The starting design is a 72-residue, three-helix minibinder against an FHA domain-containing protein from Meloidogyne. All structures and binding effects described here are computed predictions, not experimental findings.

Target sequence: MSFANSIPSIIPSSSTLTSPIITTCENINETSPYKQDNQQQQQNNLNQTRSSPTSVGTPKETSNAGKQPPSKSYCILTPCSNSHPFEERRILVGRSEENAVKIGRSIVRLQPAHSNAIFDCKVLSRNHAILWMNDDVHFIIKDTRSSNGTFINNDRLSLSGEESEPRELFSGDILQLGVEIVDNAKKGFLKCFNFYFFVILWFEMTNYLFLNNI

Starting binder: DEEELEKLQEQLMETFKDFPKLHKNSKEKMKKLWREVDDVFKHHGDDIEKVIEKLKETLKKIQEVFREDAKQ

Helices 1 and 2 supply most of the interface, covering the target strand around Phe198 and Ile200 and the hydrophobic loop that follows. Helix 2 also reaches target His138 and Asp173, while helix 3 touches target Phe203.

## Design 1

Q: What does Lys24→Arg do in the binder's helix 2?

A: Computed binding is essentially unchanged, so lysine stays. It has no stable target contact, and the equally positive arginine only grazes target Glu30.

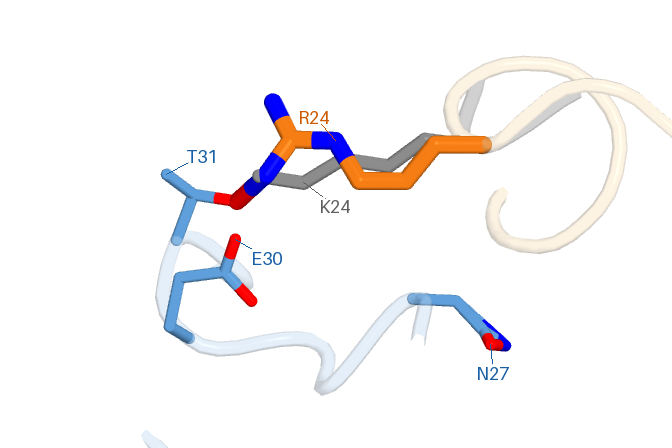
Lys24→Arg near target Asn27, Glu30 and Thr31, with the old side chain gray, the new one orange and target residues blue. Here and below, any dashes link polar atoms that lie close in one sampled model; the discussion ignores those that don't recur across predictions.

## Design 2

Q: How does Asp47→Phe fare in the loop before helix 3?

A: It scores below the starting design. The binder shifts, but neither side chain engages the target consistently, so contacts leave the drop unexplained.

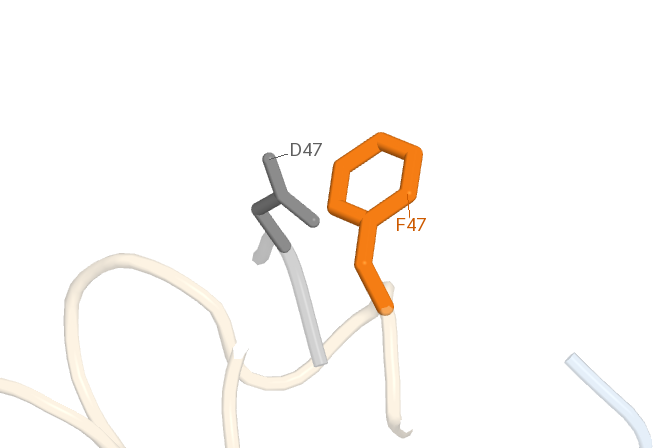
Asp47→Phe, with no target residue close enough to draw.

## Design 3

Q: What comes of Lys24→Arg/Lys31→Ala/Arg35→Leu/Lys42→Leu along helix 2?

A: Computed binding goes down sharply, and no reliable pose emerges. Previously, Lys31 forms a salt bridge with target Asp173, Arg35 rests on target Phe170, and Lys42 hydrogen-bonds to target His138. Nonpolar side chains cannot keep the polar links, a plausible cause, though no single replacement can be blamed.

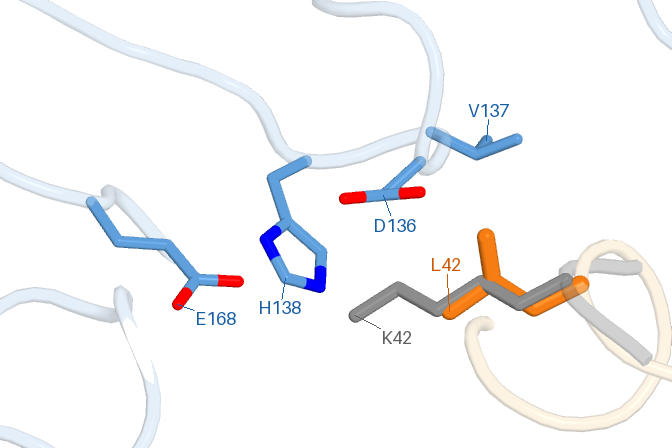
Lys42→Leu overlaid on the earlier pose, near target Val137 and His138.

## Design 4

Q: And Asp38→Leu, on the same helix?

A: It is predicted to impair binding. Aspartate lies against target Leu201, whereas leucine only brushes that residue and target Val137, His138 and Phe139. Binder Met13 also leaves target Ile200. A hydrophobic neighbour apparently does not make this a good site for leucine.

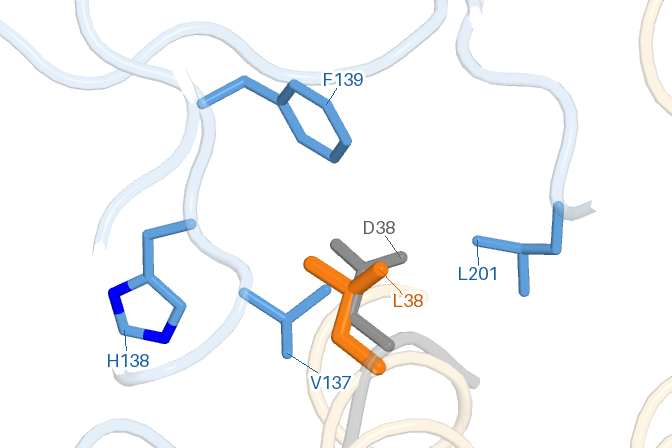
Asp38→Leu beside target Val137, His138, Phe139 and Leu201.

## Design 5

Q: What happens with Phe19→Asn/Pro20→Ala/His44→Ser/Ile48→Tyr?

A: The design scores far below the start and cannot be placed with confidence. Originally, Phe19 in helix 1 covers target Gly172, Tyr196 and Phe198, with Pro20 also on that tyrosine. His44 in a loop and Ile48 in helix 3 make little or no contact, so lost helix 1 packing is the likelier explanation.

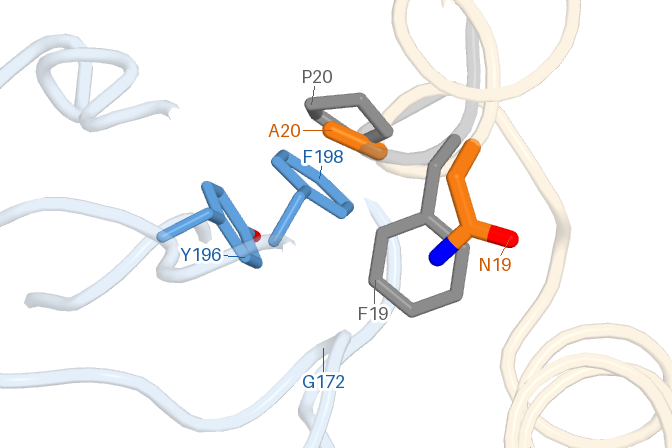
Phe19→Asn/Pro20→Ala overlaid on the earlier pose, with target Gly172, Tyr196 and Phe198.

## Design 6

Q: What is the effect of Phe19→Val/Val51→Leu?

A: The pair is expected to reduce affinity greatly, and leaves the pose uncertain. Valine may be too small for the aromatic patch that Phe19 covers, although enlarging Val51 in helix 3 could also disturb its fit against target Phe203.

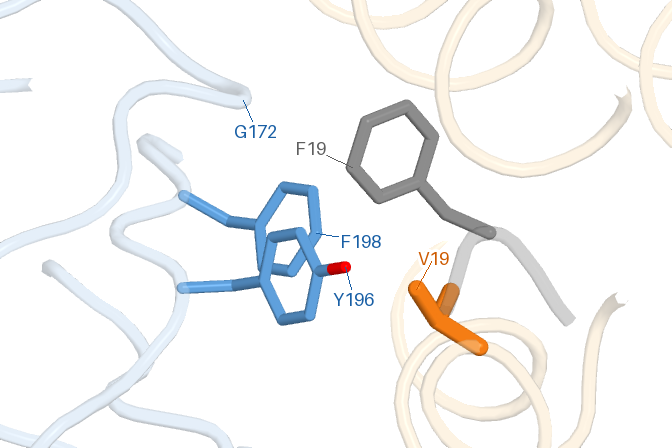
Phe19→Val with target Gly172, Tyr196 and Phe198.

## Design 7

Q: How does Leu5→Gln/Phe16→Ile/Glu28→Asp/Asp46→Glu compare?

A: Computed binding goes down. In helix 1, Phe16 spans target Ile76, Phe198 and Ile200, of which isoleucine keeps only Phe198, and position 5 loses target Phe203. Positions 28 and 46 have at most faint contact either way, which points to thinner hydrophobic packing as the cause.

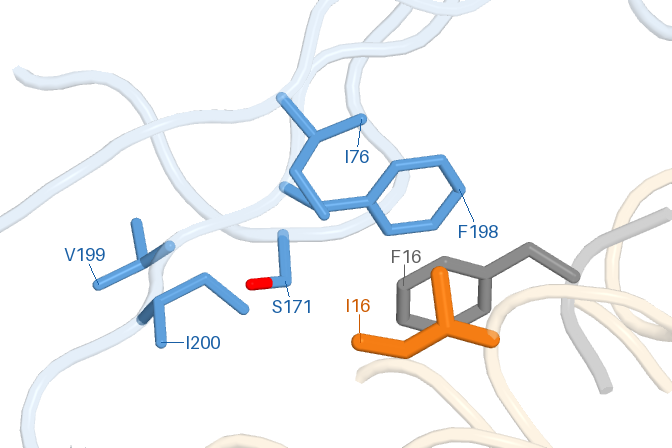
Phe16→Ile among target Ile76, Phe198 and Ile200.

## Design 8

Q: What about Glu2→Asp/Leu22→Phe, in helix 1 and the following loop?

A: It scores below the start. Position 2 still touches target Met205, and position 22 still has no lasting contact. The cost may be indirect: in the shifted pose, Lys31 loses its salt bridge to target Asp173 and Phe41 leaves target Phe203.

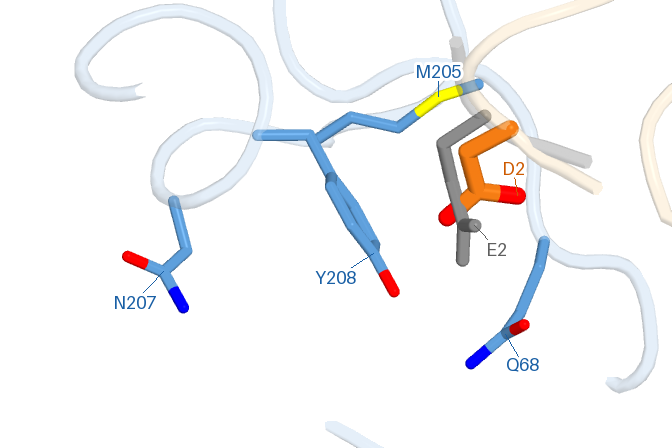
Glu2→Asp near target Gln68 and Met205.

## Design 9

Q: What does Phe16→Tyr do in helix 1?

A: It is predicted to improve binding and becomes the best design so far. The ring stays on target Ile76 and Phe198 but leaves Ile200. Binder Glu10 gains target Trp202, and Gln9 moves its hydrogen bond from the backbone of target Leu201 to that of Phe203. Keeping a ring while reseating the binder may help, but Asp38 and Phe41 lose target Leu201, so the contacts give no clear explanation.

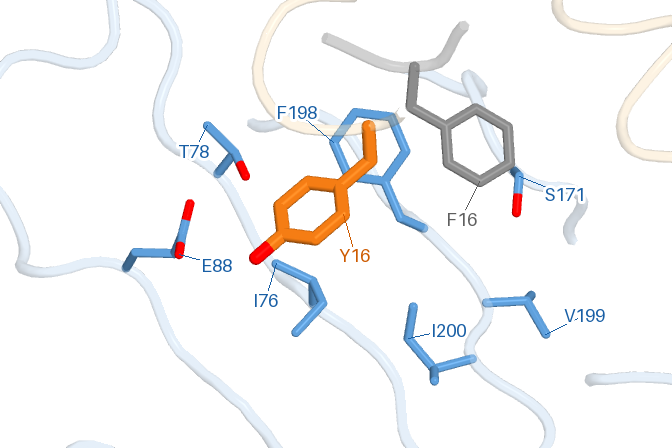
Phe16→Tyr among target Ile76, Ser171, Phe198 and Val199.

## Design 10

Q: With Tyr16 in place, what follows from Gln9→Leu in helix 1?

A: Computed binding falls. Leucine still meets target Trp202, but its side chain cannot make glutamine's hydrogen bond to the backbone of target Phe203. This hydrophobic loop seems to need a polar partner for its backbone.

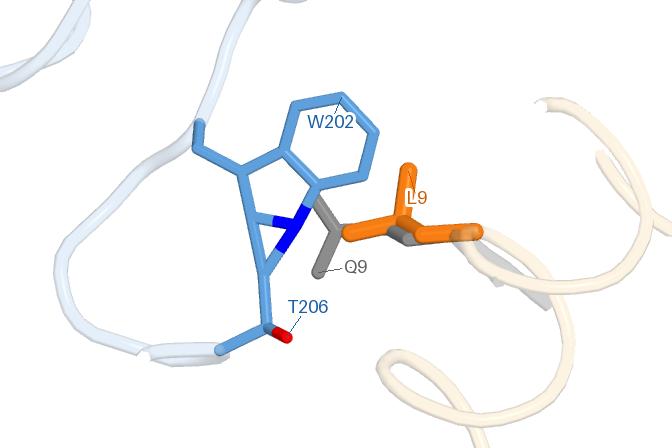
Gln9→Leu beside target Trp202 and Thr206.

## Design 11

Q: How does Glu2→Gln/Lys42→Arg fare?

A: It is expected to enhance affinity, and both replacements are carried forward. Where Glu2 rests on target Met205, Gln2 hydrogen-bonds to the backbone of target Phe203 and Met205. In helix 2, Arg42 trades lysine's bond to target His138 for backbone bonds to target Asp136 and Val137, which suit its broad guanidinium group. Binder Tyr16 also gains a bond to the backbone of target Val199, while Gln9 returns to target Leu201. Either replacement could be responsible.

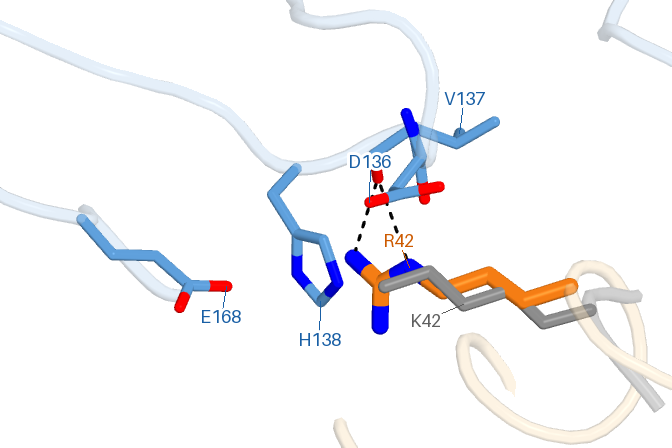
Lys42→Arg with target Asp136, Val137 and His138.

## Design 12

Q: What comes of Glu10→Lys/Tyr16→Phe/Lys27→Tyr/Ile48→Phe, spread over all three helices?

A: It scores far below the best design so far. Position 10 loses target Trp202, position 16 loses its bond to target Val199 along with its hydroxyl, and Gln2 loses its backbone bonds. Tyr27 gains a backbone bond to target Gly172 and position 48 moves from target Met205 to Leu209, apparently without making up the loss.

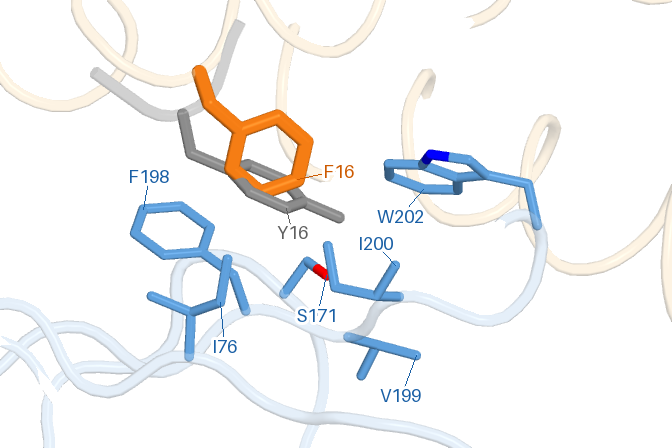
Tyr16→Phe near target Phe198, Val199 and Ile200.

## Design 13

Q: And Tyr16→Lys/Phe19→Arg in helix 1?

A: It is predicted to impair binding severely, with no dependable pose. Both original rings lie against target Phe198, and flexible, charged side chains are probably poor substitutes on that aromatic surface.

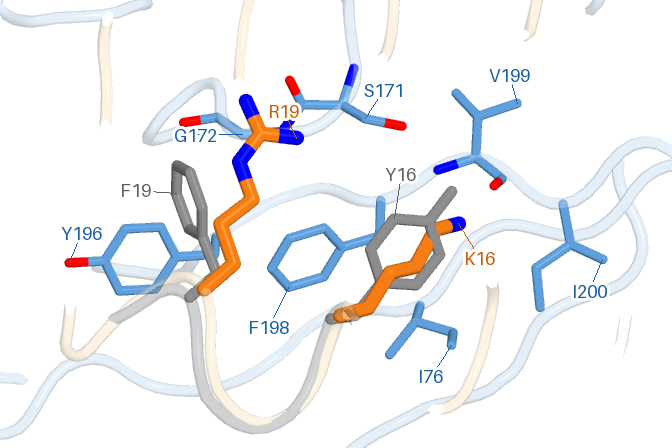
Tyr16→Lys/Phe19→Arg overlaid on the earlier pose, with target Tyr196, Phe198 and Val199.

## Design 14

Q: What does Gln9→Met/Glu10→Leu/Met13→Phe/Phe19→Trp do to helix 1?

A: Computed binding drops steeply. Met9 reaches target Leu209 and Phe13 reaches target Phe210, but the backbone bonds made by Gln9 and Gln2 vanish. Position 10 leaves target Trp202, and position 19 exchanges target Tyr196 for Ser171. Added hydrophobic bulk seems not to compensate.

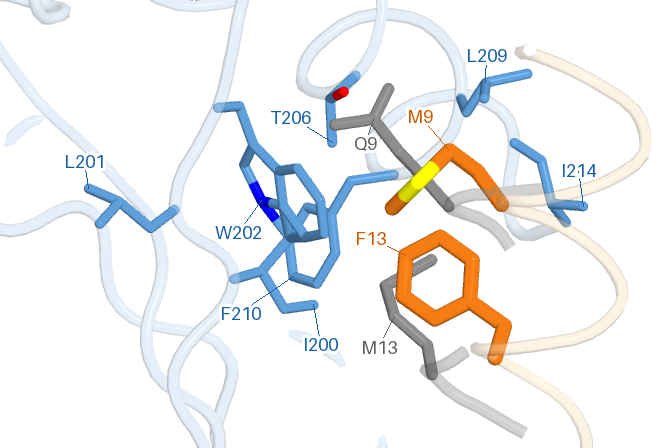
Gln9→Met/Met13→Phe near target Ile200, Trp202, Leu209 and Phe210.

## Design 15

Q: What happens with Asp1→Ser/Met13→Glu/Trp34→Phe/Asp38→Glu?

A: Computed binding goes up, making this the best design so far. Glu13 keeps methionine's contact with target Ile200 and adds a salt bridge to target Arg90 and a hydrogen bond to target Tyr74. Glu38, longer than aspartate, stays on target Leu201 and hydrogen-bonds to target Ser171. Phe34 covers target Ser171 and Phe198 as tryptophan does, and position 1 remains free. The new polar links may outweigh the loss of Gln2's backbone bonds, though no replacement is tested alone.

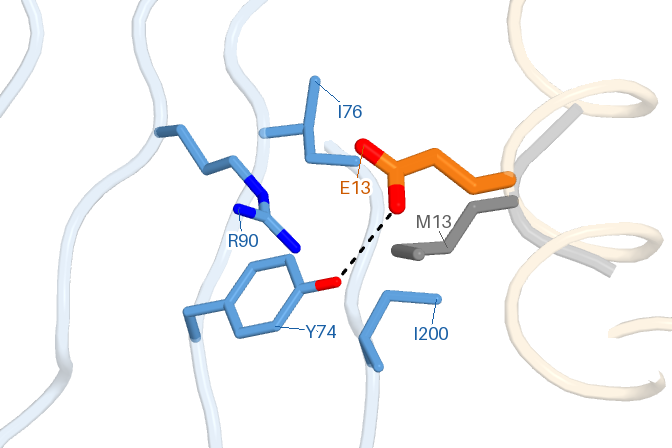
Met13→Glu with target Tyr74, Ile76, Arg90 and Ile200.

## Design 16

Q: What is the effect of Phe19→Tyr in helix 1?

A: It scores about level with the best design so far, and phenylalanine stays. Both rings cover target Gly172, Tyr196 and Phe198, and the hydroxyl finds no evident partner.

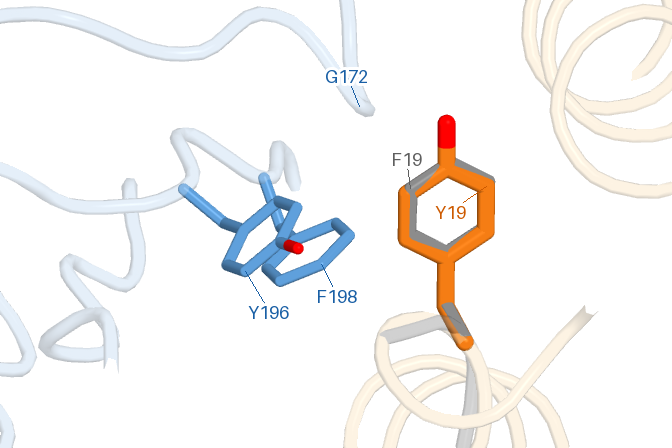
Phe19→Tyr against target Gly172, Tyr196 and Phe198.

## Design 17

Q: How does His43→Lys fare at the end of helix 2?

A: Predicted binding hardly changes, and histidine is kept. Neither side chain holds a consistent contact with the target.

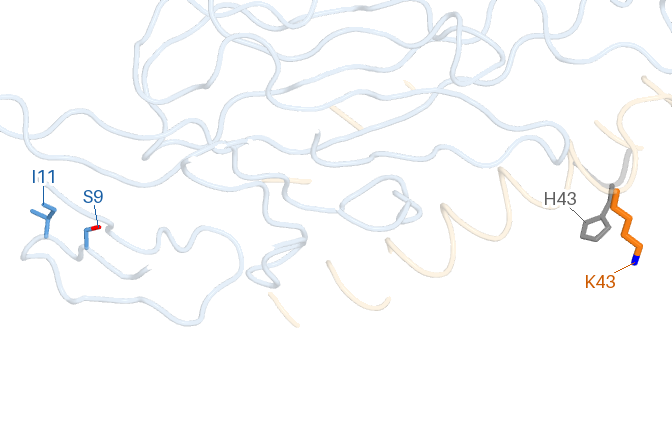
His43→Lys with target Ser9 and Ile11.

## What this target wants

Design 15 is the best overall and scores far above the start, with a confidently modelled interface. It carries Asp1→Ser/Glu2→Gln/Met13→Glu/Phe16→Tyr/Trp34→Phe/Asp38→Glu/Lys42→Arg.

Final binder: SQEELEKLQEQLEETYKDFPKLHKNSKEKMKKLFREVEDVFRHHGDDIEKVIEKLKETLKKIQEVFREDAKQ

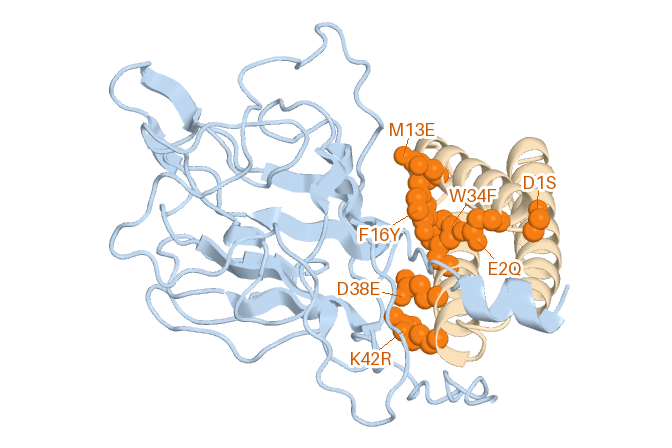
The final complex, with the target pale blue, the binder pale orange and side chains that differ from the start as orange spheres.

The predictions favor aromatic rings at binder positions 16, 19 and 34, gathered around target Phe198. Tyrosine is preferred at 16, the only gain traced to a single replacement, while phenylalanine or tyrosine serves at 19. Binder Leu5, Phe41 and Ile48 supply hydrophobic cover for the target loop from Leu201 to Met205.

Around this core, the favored designs place polar side chains with specific partners: Gln9 and Arg42 for the target backbone, Glu13 for target Arg90 and Tyr74, Lys31 for target Asp173, and Glu38 for target Ser171. Much of the evidence comes from grouped replacements, but the predictions argue against small or charged residues at 16 and 19, and against trading the polar anchors for hydrophobic bulk.